Design review of a nanobody against an Acaryochloris Hpt domain protein

The target is an Hpt domain protein from Acaryochloris.

Target sequence: MNSWPSITPISIDRTLLHEYSDGDRNFEQELLHLFVDDTQQHLANLKAAISDQNFDIATREAHHIKGASAHVGAVAMFAIAAEIETLIKQKSTSPSLPLLSQLETAYQDVIGMTEQWDQESTTLS

Starting nanobody, numbered sequentially like the target: EVQLQESGGGLVQAGGSLRLSCAASGRTRRIFAIGWFRQAPGKEREFVAEINWVDGSTYYADSVKGRFTISRDNAKNTVYLQMNSLKPEDTAVYYCAASSIFTDDFDYWGQGTQVTVSS

Modelled complex:
Amino acid sequence: MNSWPSITPISIDRTLLHEYSDGDRNFEQELLHLFVDDTQQHLANLKAAISDQNFDIATREAHHIKGASAHVGAVAMFAIAAEIETLIKQKSTSPSLPLLSQLETAYQDVIGMTEQWDQESTTLS
Amino acid sequence: EVQLQESGGGLVQAGGSLRLSCAASGRTRRIFAIGWFRQAPGKEREFVAEINWVDGSTYYADSVKGRFTISRDNAKNTVYLQMNSLKPEDTAVYYCAASSIFTDDFDYWGQGTQVTVSS
């Protein structure tokens, strides 16, 4: 059983993203693409660090993903990364493995949403 | 680009307090984090404190934990460094710096403000 409710939480809170971008839709799209590209490497690093039980690296990678998620309003990824960071600081890798899987799923949802927003922006402009 | 301007430096007696300000202008929405660094004569520049531009999380060098507090006023695009219980060892030029979106590098730097702590 996953630790999330059956109703899928939103992958991006558009209100938060809009607030951080001051309503600039071109900047919103830029932020999402930068986030997706940046997070790909950091998620891979986090997975490897958890597997290797490298707590210092795992903490830094989880912290980075958390902060980056805040910048784009990726509220699900933010919450999951924050919980992973807390567990790793306590040196608790076994409870973090299901959360890592959830983080990967949430990341794929953000990728899909980013691609849809690219298509929307093209048709609206 | 991002432009940064420090203020609030000066001379203070040991045990005293100062508040430094770092005003950010330009493309401030591209800022990921603002940090304070310091450099004493003949020494390497060292990290003091950092605040994430959006989630407000903070990090401090061990030498200043419990004495210094970094904070942000989002309405003014300004970051503050409250320095309490100052020691002669805190004497340095203090620089604020900003990292751009999703990088670990501080790419934008202010000109610095002198802090001198007398015994």

All structures here are predictions, and every binding outcome is computed from them, not measured.

Step 1 combines F32R, D55K and I101V, which appear to impair predicted binding severely. In the starting design, binder F32 lies against target G67 and H71, binder I101 meets target L31, and binder D55 only grazes the surface around target K66. The variant cannot be placed reliably, so its contacts are unknown. Losing an aromatic ring and putting a lysine near a lysine are both plausible costs, but neither is isolated. The baseline, meaning the best design so far, stays unchanged.

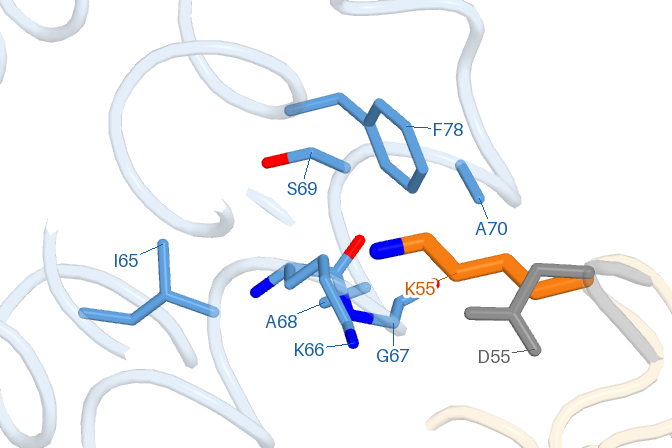
D55K near target K66, A70 and F78, with the variant overlaid on the earlier pose, the old side chain in gray, the new in orange and target residues in blue. Each close-up shows one of several predicted models, with close polar atoms joined by dashes; the discussion ignores those that don't recur across predictions.

Step 2 is N52F, classified by the prediction as strongly affinity-enhancing. The CDR2 asparagine hardly reaches target G67 and H71, whereas phenylalanine rests on H63 and G67. Glycine leaves an exposed patch of helix, which a nonpolar side chain probably covers better. Binder D55 also settles against target A70, and binder I101 against H71. N52F enters the baseline.

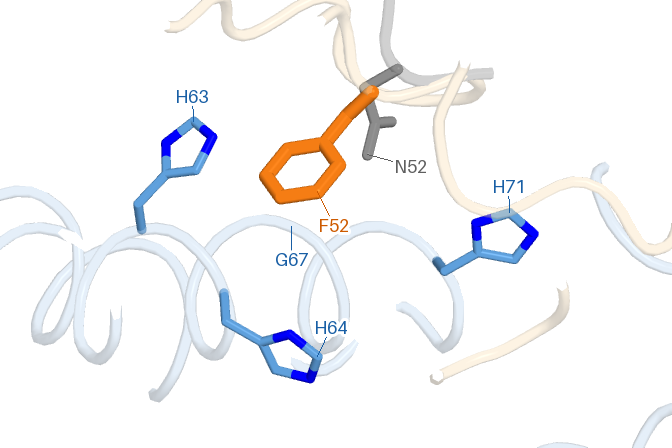
N52F with target H63, H64, G67 and H71.

Step 3 pairs R30M with F102M, and this variant seems to bind much less strongly than the baseline in the model. Binder M30 still touches target F27 but cannot keep the arginine's salt bridge to E30. In CDR3, F102 fills a largely hydrophobic site between target helices. Methionine retains part of it and gains a backbone hydrogen bond to H64, but lets go of L31, L34 and V72. Poorer filling is a likely cause, though the edits are not separated. Neither is kept.

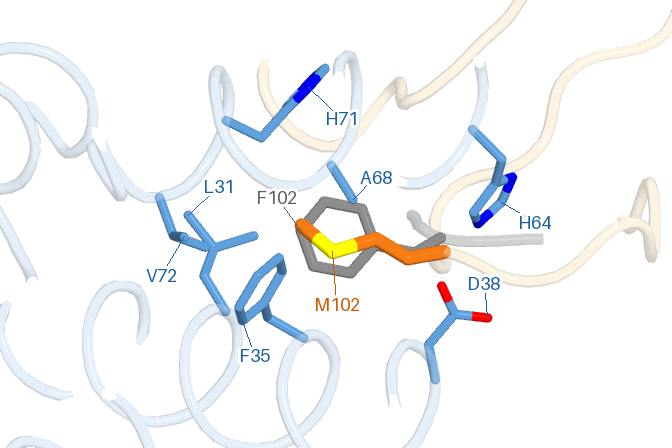
F102M with target L31, F35, D38, H64, A68, H71 and V72.

Step 4 introduces F32I, which greatly impairs predicted binding. The CDR1 phenylalanine covers target H64, G67 and A68, while isoleucine touches only H71. The pose shifts, and the binder's R29 and R30 lose their salt bridges to target D24 and E30, although R30 picks up D24. A flat ring apparently fits these small helix residues in a way that a branched chain cannot. F32 stays.

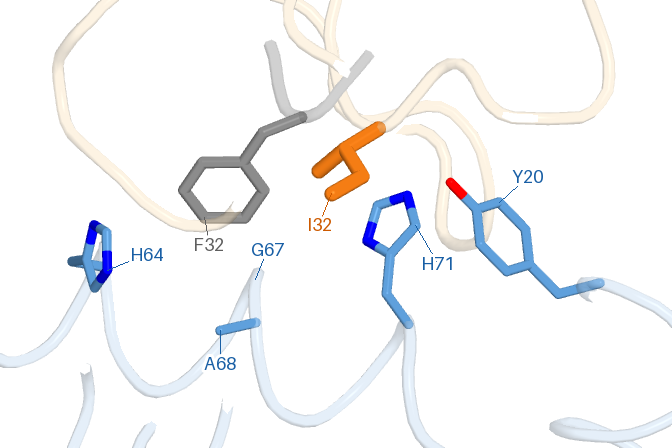
F32I with target Y20, H64, G67, A68 and H71.

Step 5 makes R29M and D104Y, and the expected effect is weaker binding. Binder R29 pairs with target D24 and leans on F27, while methionine finds no stable partner. In CDR3, Y104 trades the aspartate's hydrogen bond to target H64 for packing against L34, D38, H64 and A68. Binder D62 also comes near the like-charged target D56. The added packing apparently fails to repay the lost polar contacts, and both edits are dropped.

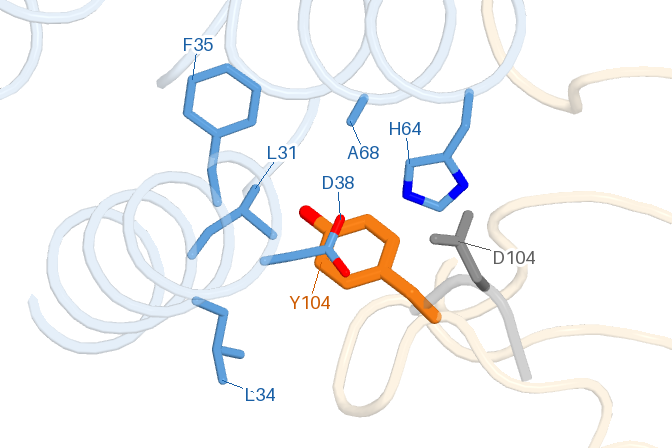
D104Y with target L34, D38, H64 and A68, the old binder overlaid on the new pose.

Step 6, D104L, appears to impair predicted binding severely. Leucine is close to aspartate in size, but its side chain cannot hydrogen-bond to target H64. No dependable pose emerges, so the importance of that polar group is an inference. The binder keeps D104.

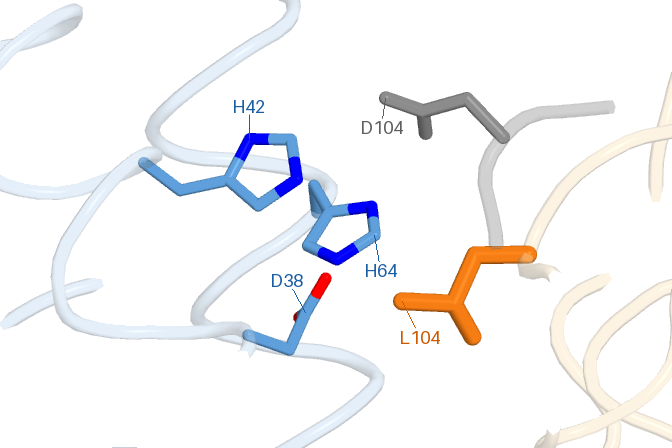
D104L near target D38, H42 and H64, with the variant overlaid on the earlier pose.

Step 7 brings I34V and D55G, together classified as affinity-enhancing in the model. Binder position 34 has no lasting target contact with either residue. Binder D55 lies against target A70 and F78, whereas glycine just brushes A70, and binder V54, S57 and Y59 also give up contacts. The contacts do not explain the gain. Removing a charge from a nonpolar patch or relaxing CDR2 might help, but neither edit can be credited alone. Both join the baseline.

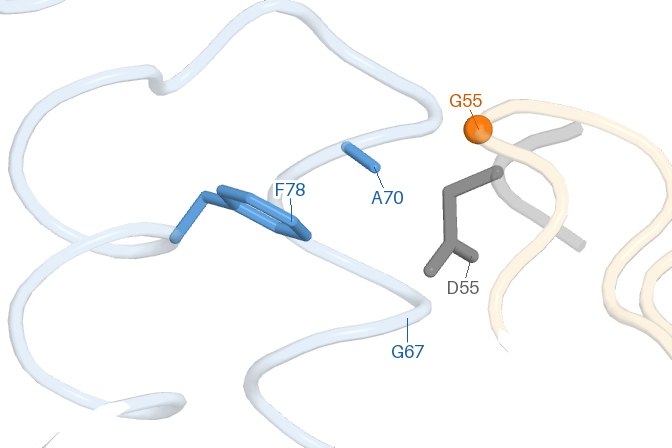
D55G with target G67, A70 and F78.

Step 8 combines I31L and F102L, and the variant seems to bind far less strongly than the baseline in the model. Binder L31 makes a backbone hydrogen bond to target H71, which I31 only skims. Binder L102 still meets target L31, L34, F35 and A68, but loses D38, H71, V72 and the backbone bond to H64. As with methionine, hydrophobicity without the ring's breadth looks insufficient, though I31L may contribute. The baseline stands.

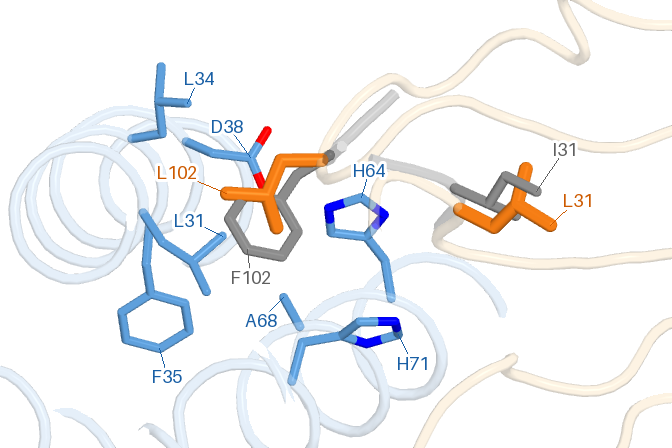
F102L and I31L with target L31, L34, F35, D38, H64, A68 and H71.

Step 9 introduces S57V and F102P, which sharply impair predicted binding. In CDR2, valine packs against target H63 and K66, where serine makes only glancing contact. Binder P102, however, retains just L34 and D38 of the phenylalanine's site, and proline also constrains the loop backbone. The emptied site probably outweighs anything valine adds. Neither edit is kept.

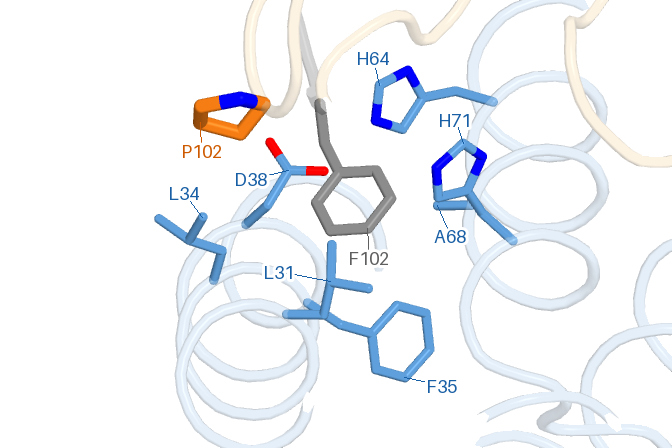
F102P with target L31, L34, F35, D38, H64, A68 and H71.

Step 10 makes R29K, R30Y and F52N, and binding is expected to get much weaker. The edits replace the binder arginines that pair with target D24 and E30 and remove the ring covering H63 and G67. The model yields no trustworthy pose. Undoing the gain of step 2 is a reasonable suspect, but the loss cannot be assigned to any one edit. All are discarded.

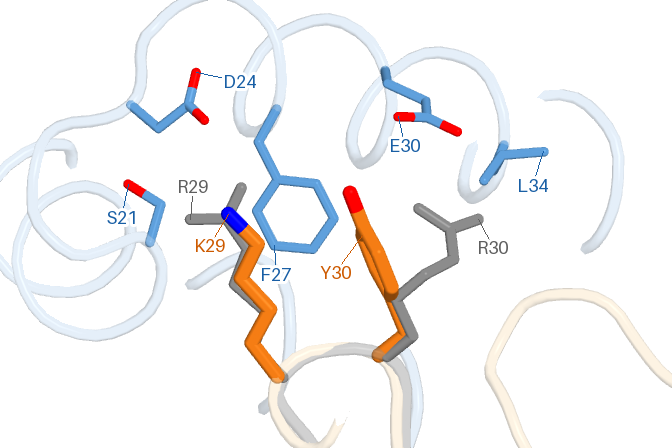
R29K and R30Y near target D24, F27 and E30, with the variant overlaid on the earlier pose.

Step 11, D104R, appears to impair predicted binding. Arginine still packs against target H64, but the aspartate's hydrogen bond to it disappears, as does the one from the binder's F102 backbone. Positive charge may also sit poorly near target R60. Tyrosine and leucine fail to improve on aspartate too, suggesting that this spot prefers a small acidic group. D104 remains.

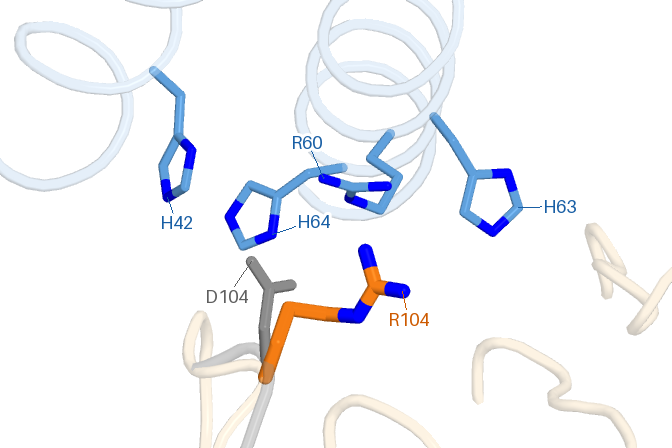
D104R with target H42, R60, H63 and H64.

Step 12 pairs R30H with F52Y, and the computed classification is affinity-reducing. Binder H30 holds on to target F27 without the salt bridge to E30, and binder Y52 covers H63 and G67 just as phenylalanine does. The F102 backbone bond to target H64 is lost. Either the missing polar contacts or the added hydroxyl could be responsible. The baseline is unchanged.

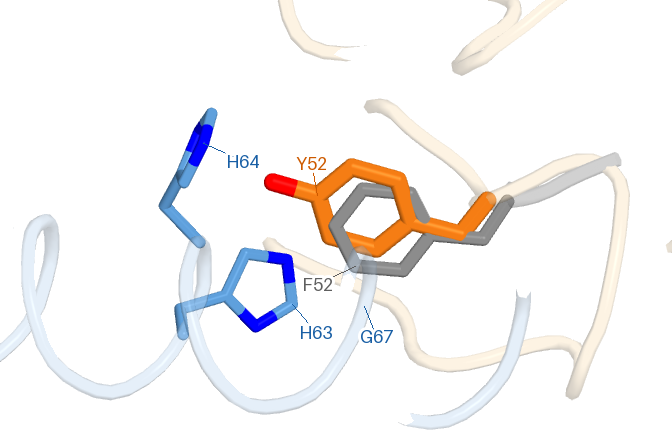
F52Y with target H63, H64 and G67.

Step 13 combines R29S, R30K and F32Y, and it seems this variant is predicted to bind much less strongly than the baseline. Binder S29 and K30 barely reach target Y20 and F27 respectively, and the salt bridges to D24 and E30 vanish. Binder Y32 hydrogen-bonds to the target backbone at H64 and A68 and packs on G67, A68 and H71. Those new bonds apparently cannot offset the loosened CDR1, or the hydroxyl has its own cost. None of the edits is retained.

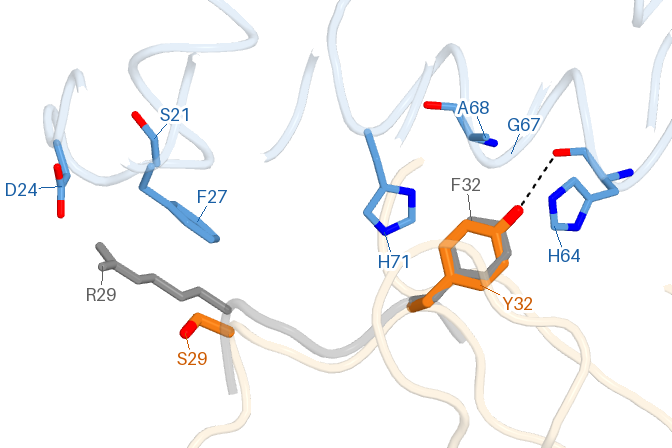
F32Y and R29S with target D24, F27, H64, G67, A68 and H71.

Step 14 introduces V54N, which has essentially no effect on predicted binding. Like valine, the CDR2 asparagine sits against target Y20 and H71, and it adds hydrogen bonds to the backbone and side chain of H71. These may merely repay the cost of taking a polar group out of water. The baseline keeps V54.

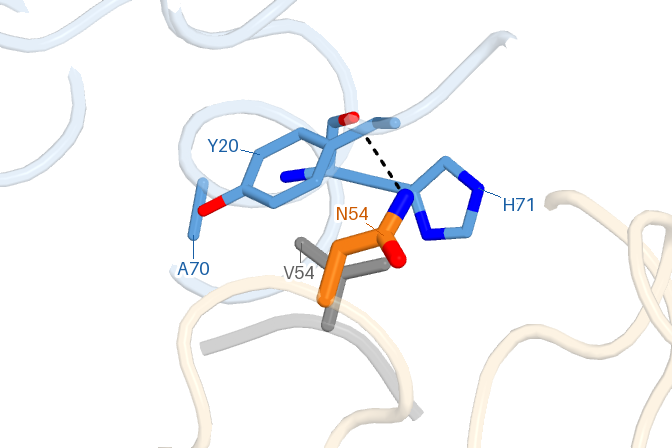
V54N with target Y20, A70 and H71.

Step 15 makes R30Y, F52V and V54I, and the expected effect is stronger binding. Binder Y30 rests on target F27 without a salt bridge to E30. Binder V52 keeps G67 but releases H63, and the longer I54 adds A70 to its contacts with Y20 and H71. Elsewhere, binder I31 and F32 engage target H71 and binder E50 pairs with target R60, while the F102 backbone bond to H64 goes. A closer fit around H71 may explain the gain, but no edit is isolated. All three enter the baseline.

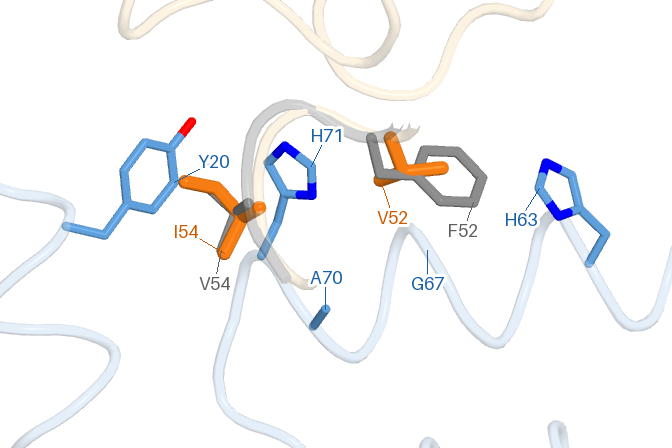
V54I and F52V with target Y20, H63, G67, A70 and H71.

The step 15 design is the best overall. It differs from the start by R30Y, I34V, N52V, V54I and D55G, has a confidently modelled interface, and is predicted to bind far more strongly.

Final sequence: EVQLQESGGGLVQAGGSLRLSCAASGRTRYIFAVGWFRQAPGKEREFVAEIVWIGGSTYYADSVKGRFTISRDNAKNTVYLQMNSLKPEDTAVYYCAASSIFTDDFDYWGQGTQVTVSS

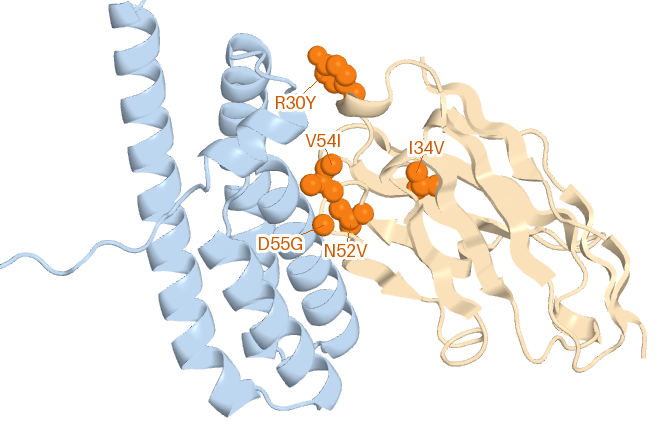
The final complex, with the target in pale blue, the binder in pale orange and side chains that differ from the start as orange spheres.

For this target, the predictions favor phenylalanine at binder position 102, filling the site formed by target L31, L34, F35, D38, A68 and H71, and another at position 32, covering target H64, G67, A68 and H71. Every variant replacing either fares much worse, although only F32I is tested alone. They also favor binder D104, which ends up engaging target H64 and R60, and binder R29 against target D24 and F27, though R29 is only ever changed alongside other residues.

In CDR2, the predictions favor a nonpolar residue at position 52 over target G67, with phenylalanine and valine both appearing in improved designs. Position 54 accepts valine, isoleucine or asparagine against target Y20 and H71, and glycine serves at 55. Binder position 30 stays in contact with target F27 in the improved designs, but its salt bridge to E30 is dispensable, as is the F102 backbone bond to H64. The changes to avoid are aliphatic replacements for the rings at 32 and 102, a hydrophobic or positive residue at 104, and giving up core packing in exchange for extra hydrogen bonds.